Student: What is the target, and where does the antibody sit on it?

Tutor: It is a TrmB family transcriptional regulator from Halostella, possibly just one domain. The site covers a helix and nearby loop and strand residues, mixing hydrophobic and charged side chains. All structures and outcomes here are model predictions, untested by experiment.

Student: The target sequence is: MSPQQALTTESDAAPTLPTELNSPCAKLVYLYVSVTGETTVDDVQDALDLQKITLFGVLDTLTSQGVVEKTGDRVAAA

The starting antibody Fv is: VH: QVQLQESGPGLVKPSQTLSLTCTVSAYSRSEFSVWNWIRQHPGKGLEWIGYILTEGYTEYNPSLKSRVTISRDTSKNQFSLKLSSVTAADTAVYYCARQLDDRYLDSWGQGTTLTVSS VL: DIQMTQSPSSLSASVGDRVTITCRASQNIDSYLAWYQQKPGKVPKPLIYSASTLQSGVPSRFSGSGSGTDFTLTISSLQPEDVATYFCHQLYEDPQTFGAGTKLELK

This is the structural model for those sequences.
């Protein structure tokens, strides 16, 4: 579990999953980004042990759903 | 269904830059797509050159990275390959191909033959 | 880089034979493997993705199996139109790599 400080700086409560997320991978990436705040594609890849193209596909979906913002290699919850 | 067509010169002199364009038609944004260049040397296997994502991110084969640039022109539904300082070793059939997510190259162009000759 | 070792490099078989082509990855690639068929003078055509999922429109005599490092493409009953070179392709990590191909001919 993330440190108490990290959870309180990212949100006032534990993050909740958007209902439009349909895959375990999308849920995992979203939760990671929500908990860590603004991060990088490389950080997410390293932390979650995902293949790069797999992660790009998930981020494309999350961005199109408006729940994540991606600018270059920077990623944040929307 | 996605269709791809390569265009460019068939013959290039050593030390020049090869420039190829892939024109994409019937493309829907419903599935995550990765735009690849692949080449096939005479009588040999396939070699991955690199790819470009729709938003412009690129990755290249390390063996070619110093000489290759892949770019896109969204206004024309095109992506391009430039390979500098060509030699006879670059003689091959060049394909553009769409990669569907992380799964496979589901659509290929018909290929264009490049010959590097003095 | 992940090396894909394909075997045999060529084989001859008769119509109706069961044909098996193998591909070995130099490291684990999970199921990030595709198979392509290239008929003489034609462009490669996808057959199988994710190691075992058959592409739409591909005859059911084609099948794929394996995960990790060892993968197999099987043609259960060879047909004359299956004369081609077959390539495996890993998409587990960049640079993407292909096997050297297996040339399948009729006896």
């Amino acid at each position: 579990m993330s440190p108490q400080q990290a959870l309180t700086t990212e949100s006032d409560a534990a993050p909740t999953l958007p209902t439009e997320l349909n895959s375990p991978c999308a849920k995992l990436v979203y939760l990671y980004v929500s908990v860590t705040g603004e991060t990088t594609v490389d950080d997410v890849q390293d932390a979650l042990d995902l293949q790069k193209i797999t992660l790009f596909g998930v981020l494309d979906t999350l961005t199109s759903q408006g729940v994540v913002e991606k600018t270059g290699d920077r990623v944040a919850a929307a | 269904q996605v269709q791809l067509q390569e265009s460019g010169p068939g013959l290039v002199k050593p030390s020049q830059t090869l420039s190829l364009t892939c024109t994409v038609s019937a493309y829907s944004r419903s599935e995550f797509s990765v735009w690849n260049w692949i080449r096939q040397h005479p009588g040999k296997g396939l070699e991955w050159i690199g790819y470009i994502l729709t938003e412009g991110y690129t990755e290249y084969n390390p063996s070619l990275k110093s000489r290759v640039t892949i770019s896109r022109d969204t206004s024309k539904n095109q992506f391009s390959l430039k390979l500098s300082s060509v030699t006879a070793a670059d003689t091959a059939v060049y394909y553009c191909a769409r990669q569907l997510d992380d799964r496979y190259l589901d659509s290929w162009g018909q290929g264009t033959t490049l010959t590097v000759s003095s | 880089d992940i090396q894909m070792t394909q075997s045999p490099s060529s084989l001859s078989a008769s119509v109706g034979d069961r044909v098996t082509i193998t591909c070995r990855a130099s490291q684990n690639i999970d199921s990030y493997l595709a198979w392509y068929q290239q008929k003489p003078g034609k462009v490669p055509k996808p057959l199988i993705y994710s190691a075992s999922t058959l592409q739409s429109g591909v005859p059911s005599r084609f099948s794929g199996s394996g995960s990790g490092t060892d993968f197999t493409l099987t043609i259960s009953s060879l047909q004359p139109e299956d004369v081609a070179t077959y390539f495996c392709h890993q998409l587990y990590e960049d640079p993407q790599t292909f096997g050297a191909g297996t040339k399948l001919e009729l006896k």

How do they meet?

Tutor: H: and L: mark the heavy and light chains, each numbered sequentially; target residues have no prefix. H:F32, H:V34, H:Y51, H:L53 and H:Y57 gather around I53 and F56. H:E55 pairs with K70 and H:E59 with K52, while L:Y32 and L:Y92 rest against Q51.

Student: What does H:E55D+H:D102S+H:Y104R+L:L91I do?

Tutor: It ranks higher and becomes the best design so far. The shorter H:D55 keeps the K70 salt bridge. In CDR-H3, H:S102 gives up aspartate's packing on I53 but hydrogen-bonds to T54's backbone as well as its side chain. L:I91 grazes Q51, and H:R104, like the tyrosine, makes no lasting contact. H:Y51 also gains F56, and H:Y57 gains D73. No single mutation can take the credit.

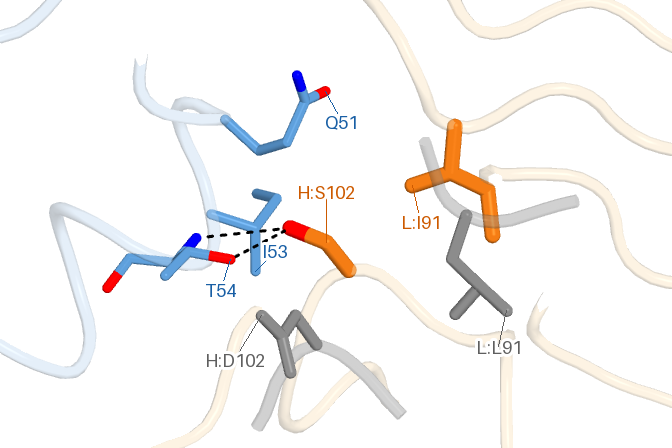
H:D102S and L:L91I near Q51, I53 and T54, with old side chains gray, new ones orange and target residues blue. In every panel, a dashed line is a polar contact in that particular model; the text goes by what most predictions agree on, which may be fewer bonds.

Student: And H:D55Q, in CDR-H2?

Tutor: It ranks far lower, and the model cannot place the antibody with confidence. Neutral glutamine cannot form a salt bridge with K70, which suggests that the charge matters.

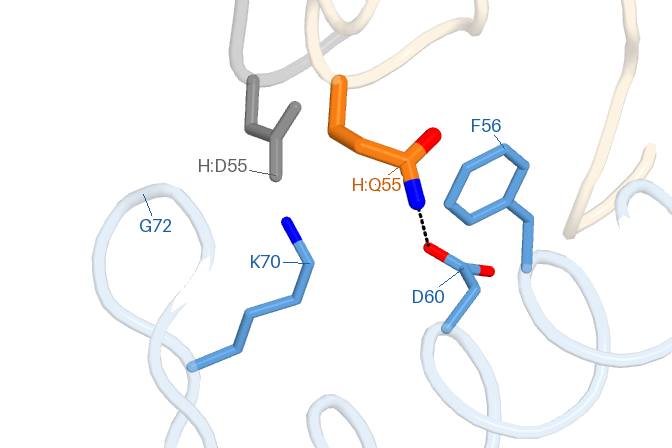
H:D55Q with F56, D60, K70 and G72.

Student: What about reverting with L:I91L?

Tutor: The ranking is about the same, so isoleucine stays. Either side chain only brushes Q51. H:S102 loses its hydrogen bonds to T54 at little apparent cost, so their importance is uncertain.

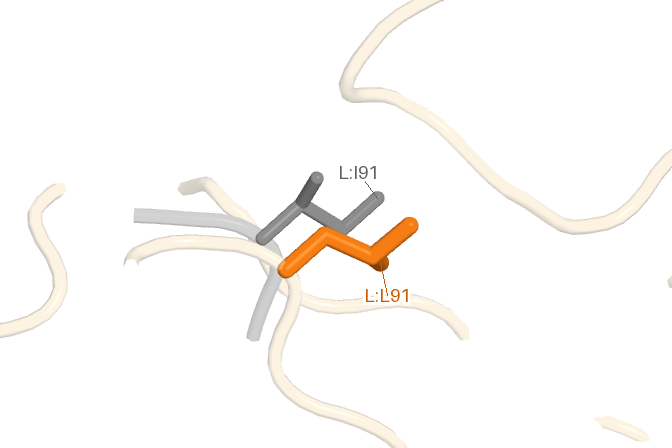
L:I91L, with no target residue close enough to draw.

Student: How does H:F32W+H:L53I+H:D55E+L:Y32F fare?

Tutor: Computed binding falls steeply, leaving no reliable pose. H:F32 lay against F56, G57 and D60, H:L53 against F56, and L:Y32 against Q51. A bigger ring, altered branching or the missing hydroxyl could each disturb that fit. Glutamate already paired with K70 in the starting design, so it seems a less likely cause.

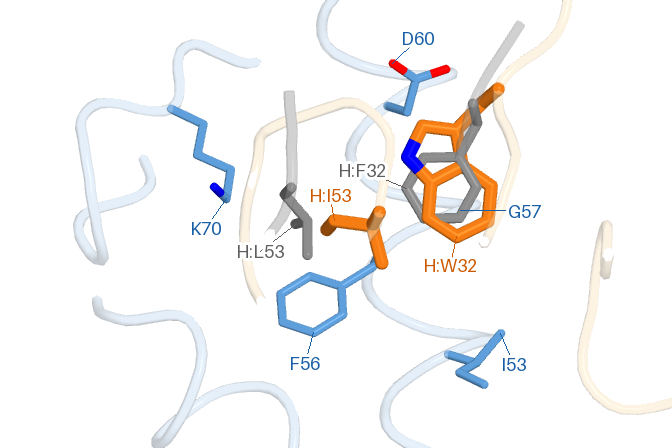
H:F32W and H:L53I with I53, F56, G57, D60 and K70.

Student: What happens with H:L53T+L:Y32Q+L:Y92F?

Tutor: The modelled interface deteriorates badly, and the placement becomes uncertain. Threonine offers F56 less hydrophobic surface than leucine, and glutamine removes a ring from beside Q51. L:Y92 was only skimming Q51 by now, but the effects cannot be separated.

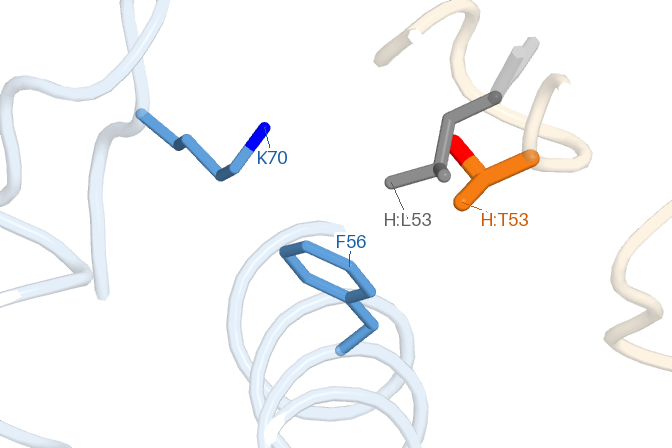
H:L53T with F56 and K70.

Student: And H:F32Y alone, in CDR-H1?

Tutor: It ranks far worse, without a trustworthy pose. Phenylalanine lies over G57, where the absent side chain lets a ring approach the helix closely. The added hydroxyl may be crowded there or poorly placed to hydrogen-bond.

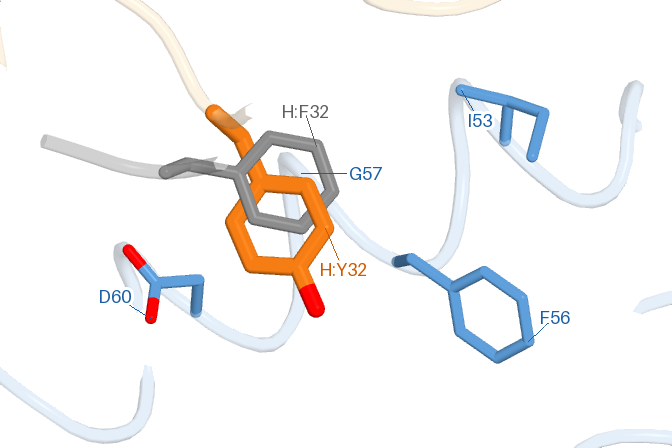
H:F32Y laid onto the earlier design's pose, with I53, F56, G57 and D60.

Student: What of H:F32V+H:Q99M+H:S102F+L:Y32S?

Tutor: The predicted effect is strongly negative, with no dependable pose. Valine and serine remove rings that met the helix and Q51, while H:F102 lacks the hydroxyl that bonded to T54. H:Q99 had only light contact with I53. Any of these could contribute.

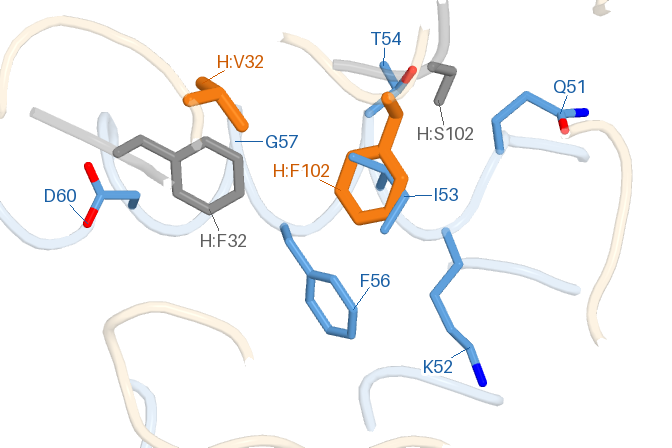
H:S102F and H:F32V laid onto the earlier design's pose, with Q51, I53, T54, F56 and G57.

Student: What does L:Y92R do in CDR-L3?

Tutor: The modelled interface improves, making this the best design so far. Tyrosine hardly reached Q51, whereas the long, positive arginine forms a salt bridge with D49, the likely source of the gain. The L:I91 backbone also hydrogen-bonds to Q51, although H:S102 loses its bond to the T54 backbone.

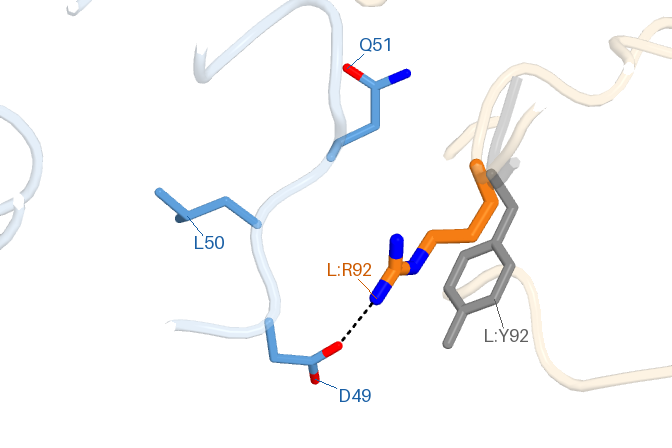
L:Y92R with D49, L50 and Q51.

Student: And H:D101G?

Tutor: It ranks much lower. Both residues just graze I53, and neighbouring H:S102 stops packing against Q51. That hardly explains so large a drop; perhaps glycine makes CDR-H3 too flexible.

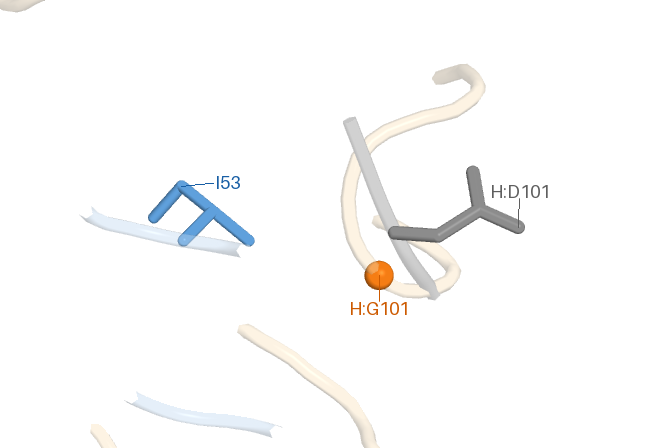
H:D101G with I53.

Student: How about H:R29S?

Tutor: The ranking is essentially unchanged, and arginine stays. Neither side chain at this CDR-H1 position keeps in touch with the target.

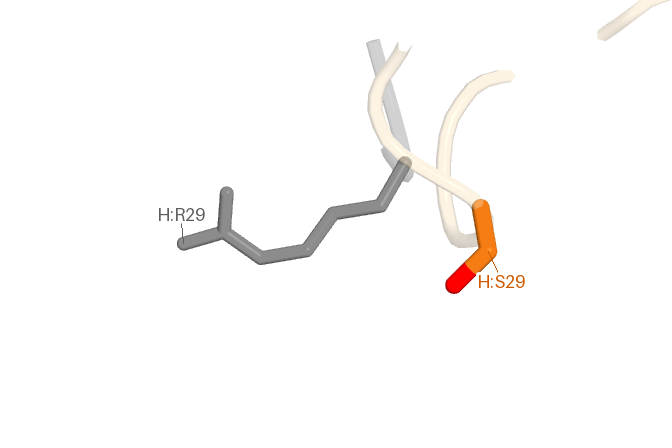
H:R29S, with no target residue close enough to draw.

Student: What comes of H:S33N+H:T54S+H:L100R?

Tutor: Computed binding goes up, and all three join the best design so far. None of these positions has a stable target contact before or after, but H:F32 now also packs against I53. They may adjust the heavy-chain loops indirectly, though which one matters is unknown.

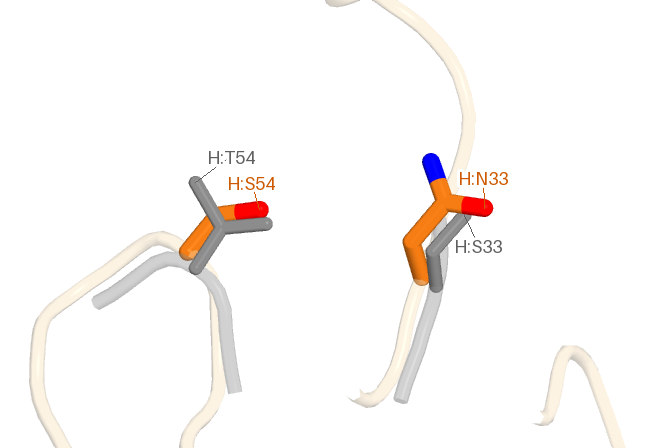
H:S33N and H:T54S, with no target residue close enough to draw.

Student: And H:Y57N+H:D101M+H:S102Q+L:I91L?

Tutor: That ranks far worse, and no pose is convincing. Asparagine is unlikely to cover F56, G72 and D73 as the tyrosine ring did. Methionine removes the aspartate near I53, and glutamine may be too long for serine's place by Q51 and T54. L:I91L was neutral earlier, though the backbone there has since gained its bond to Q51.

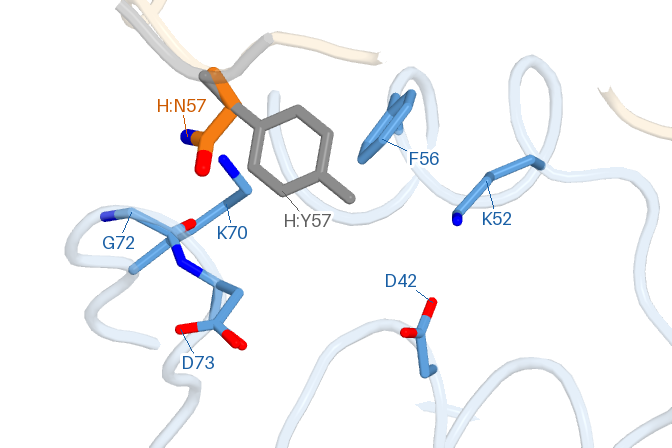
H:Y57N laid onto the earlier design's pose, with F56, G72 and D73.

Student: What about H:L53Y+H:D101I+H:S102Q+L:Y32L?

Tutor: The modelled interface deteriorates sharply, with no settled placement. Tyrosine may crowd F56 where leucine fitted, and L:L32 cannot offer Q51 a flat ring. H:D101 and H:S102 are again replaced together, so the cause remains unclear.

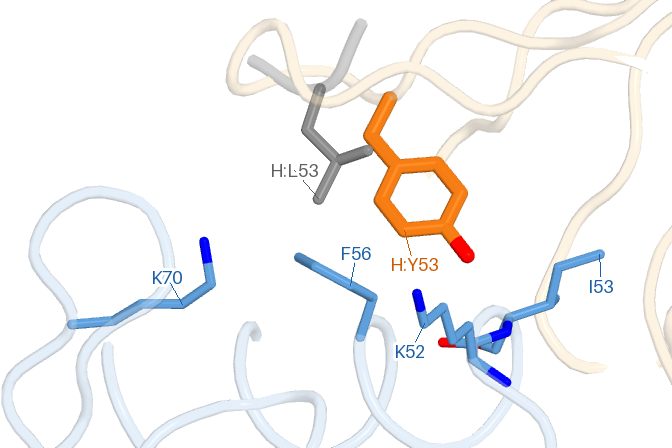
H:L53Y with K52, I53, F56 and K70.

Student: And H:Y57F?

Tutor: The predicted effect is negligible, so tyrosine is kept. Phenylalanine covers the same F56, G72 and D73, suggesting that the ring does the work and the hydroxyl is dispensable.

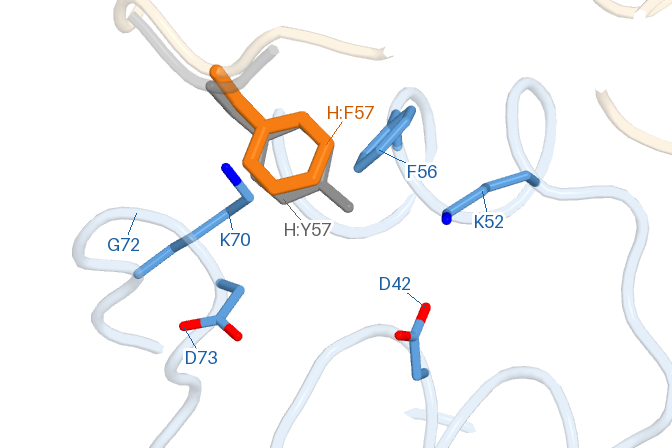
H:Y57F with F56, G72 and D73.

Student: How does H:F32M+H:L53I+H:E59Y+H:S102N do?

Tutor: It ranks much lower. H:M32 keeps F56 but loses I53, G57 and D60, and H:Y51 comes away from I53 and F56. H:Y59 removes an unfavourable approach to the negative D42, but also the K52 salt bridge. H:I53 still meets F56, and H:N102 hydrogen-bonds to Q51 and T54. New contacts, including H:Y57 with D42 and K52 and H:D55 with F56, apparently cannot offset the losses.

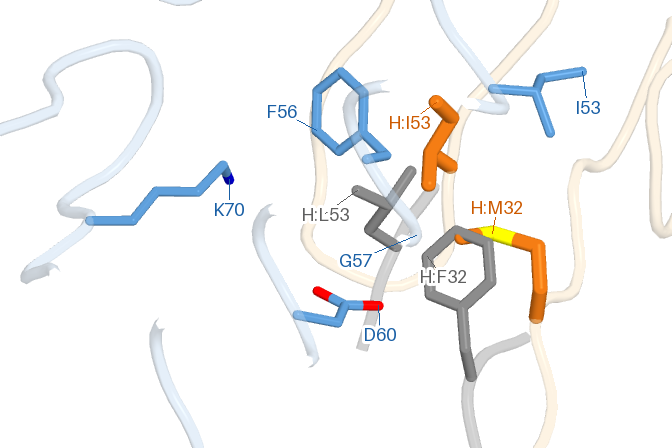
H:F32M and H:L53I with I53, F56, G57, D60 and K70.

Student: Which design is best overall?

Tutor: The one carrying H:S33N+H:T54S+H:E55D+H:L100R+H:D102S+H:Y104R+L:L91I+L:Y92R. It ranks far above the start, and its predicted interface is moderately confident.

Its sequence is: VH: QVQLQESGPGLVKPSQTLSLTCTVSAYSRSEFNVWNWIRQHPGKGLEWIGYILSDGYTEYNPSLKSRVTISRDTSKNQFSLKLSSVTAADTAVYYCARQRDSRRLDSWGQGTTLTVSS VL: DIQMTQSPSSLSASVGDRVTITCRASQNIDSYLAWYQQKPGKVPKPLIYSASTLQSGVPSRFSGSGSGTDFTLTISSLQPEDVATYFCHQIREDPQTFGAGTKLELK

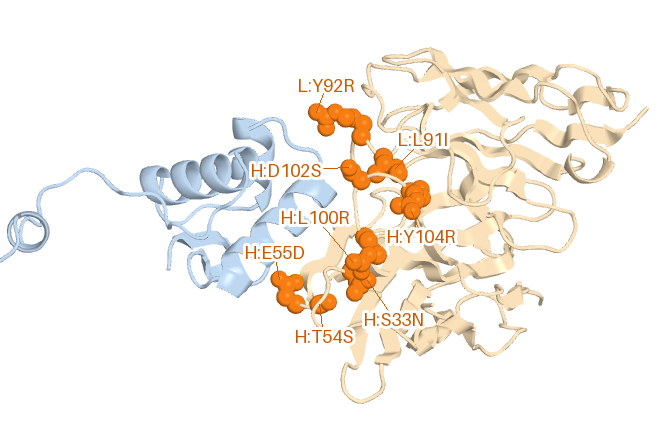
The final complex, with the target pale blue, the binder pale orange and side chains that differ from the start as orange spheres.

Student: So what does this target want from a binder?

Tutor: The predictions favor hydrophobic cover over I53, F56 and G57: phenylalanine at H:32 and tyrosine or phenylalanine at H:57, supported by H:V34, H:Y51 and H:L53. Around it they favor complementary charges, with an acid at H:55 for K70 and arginine at L:92 for D49.

H:E59 by K52, the small polar H:S102 by T54, L:Y32 by Q51 and H:L53 also look worth keeping, though they were only changed in combinations. The clearest things to avoid are a hydroxyl on the H:32 ring, loss of the H:55 charge and glycine in place of H:D101.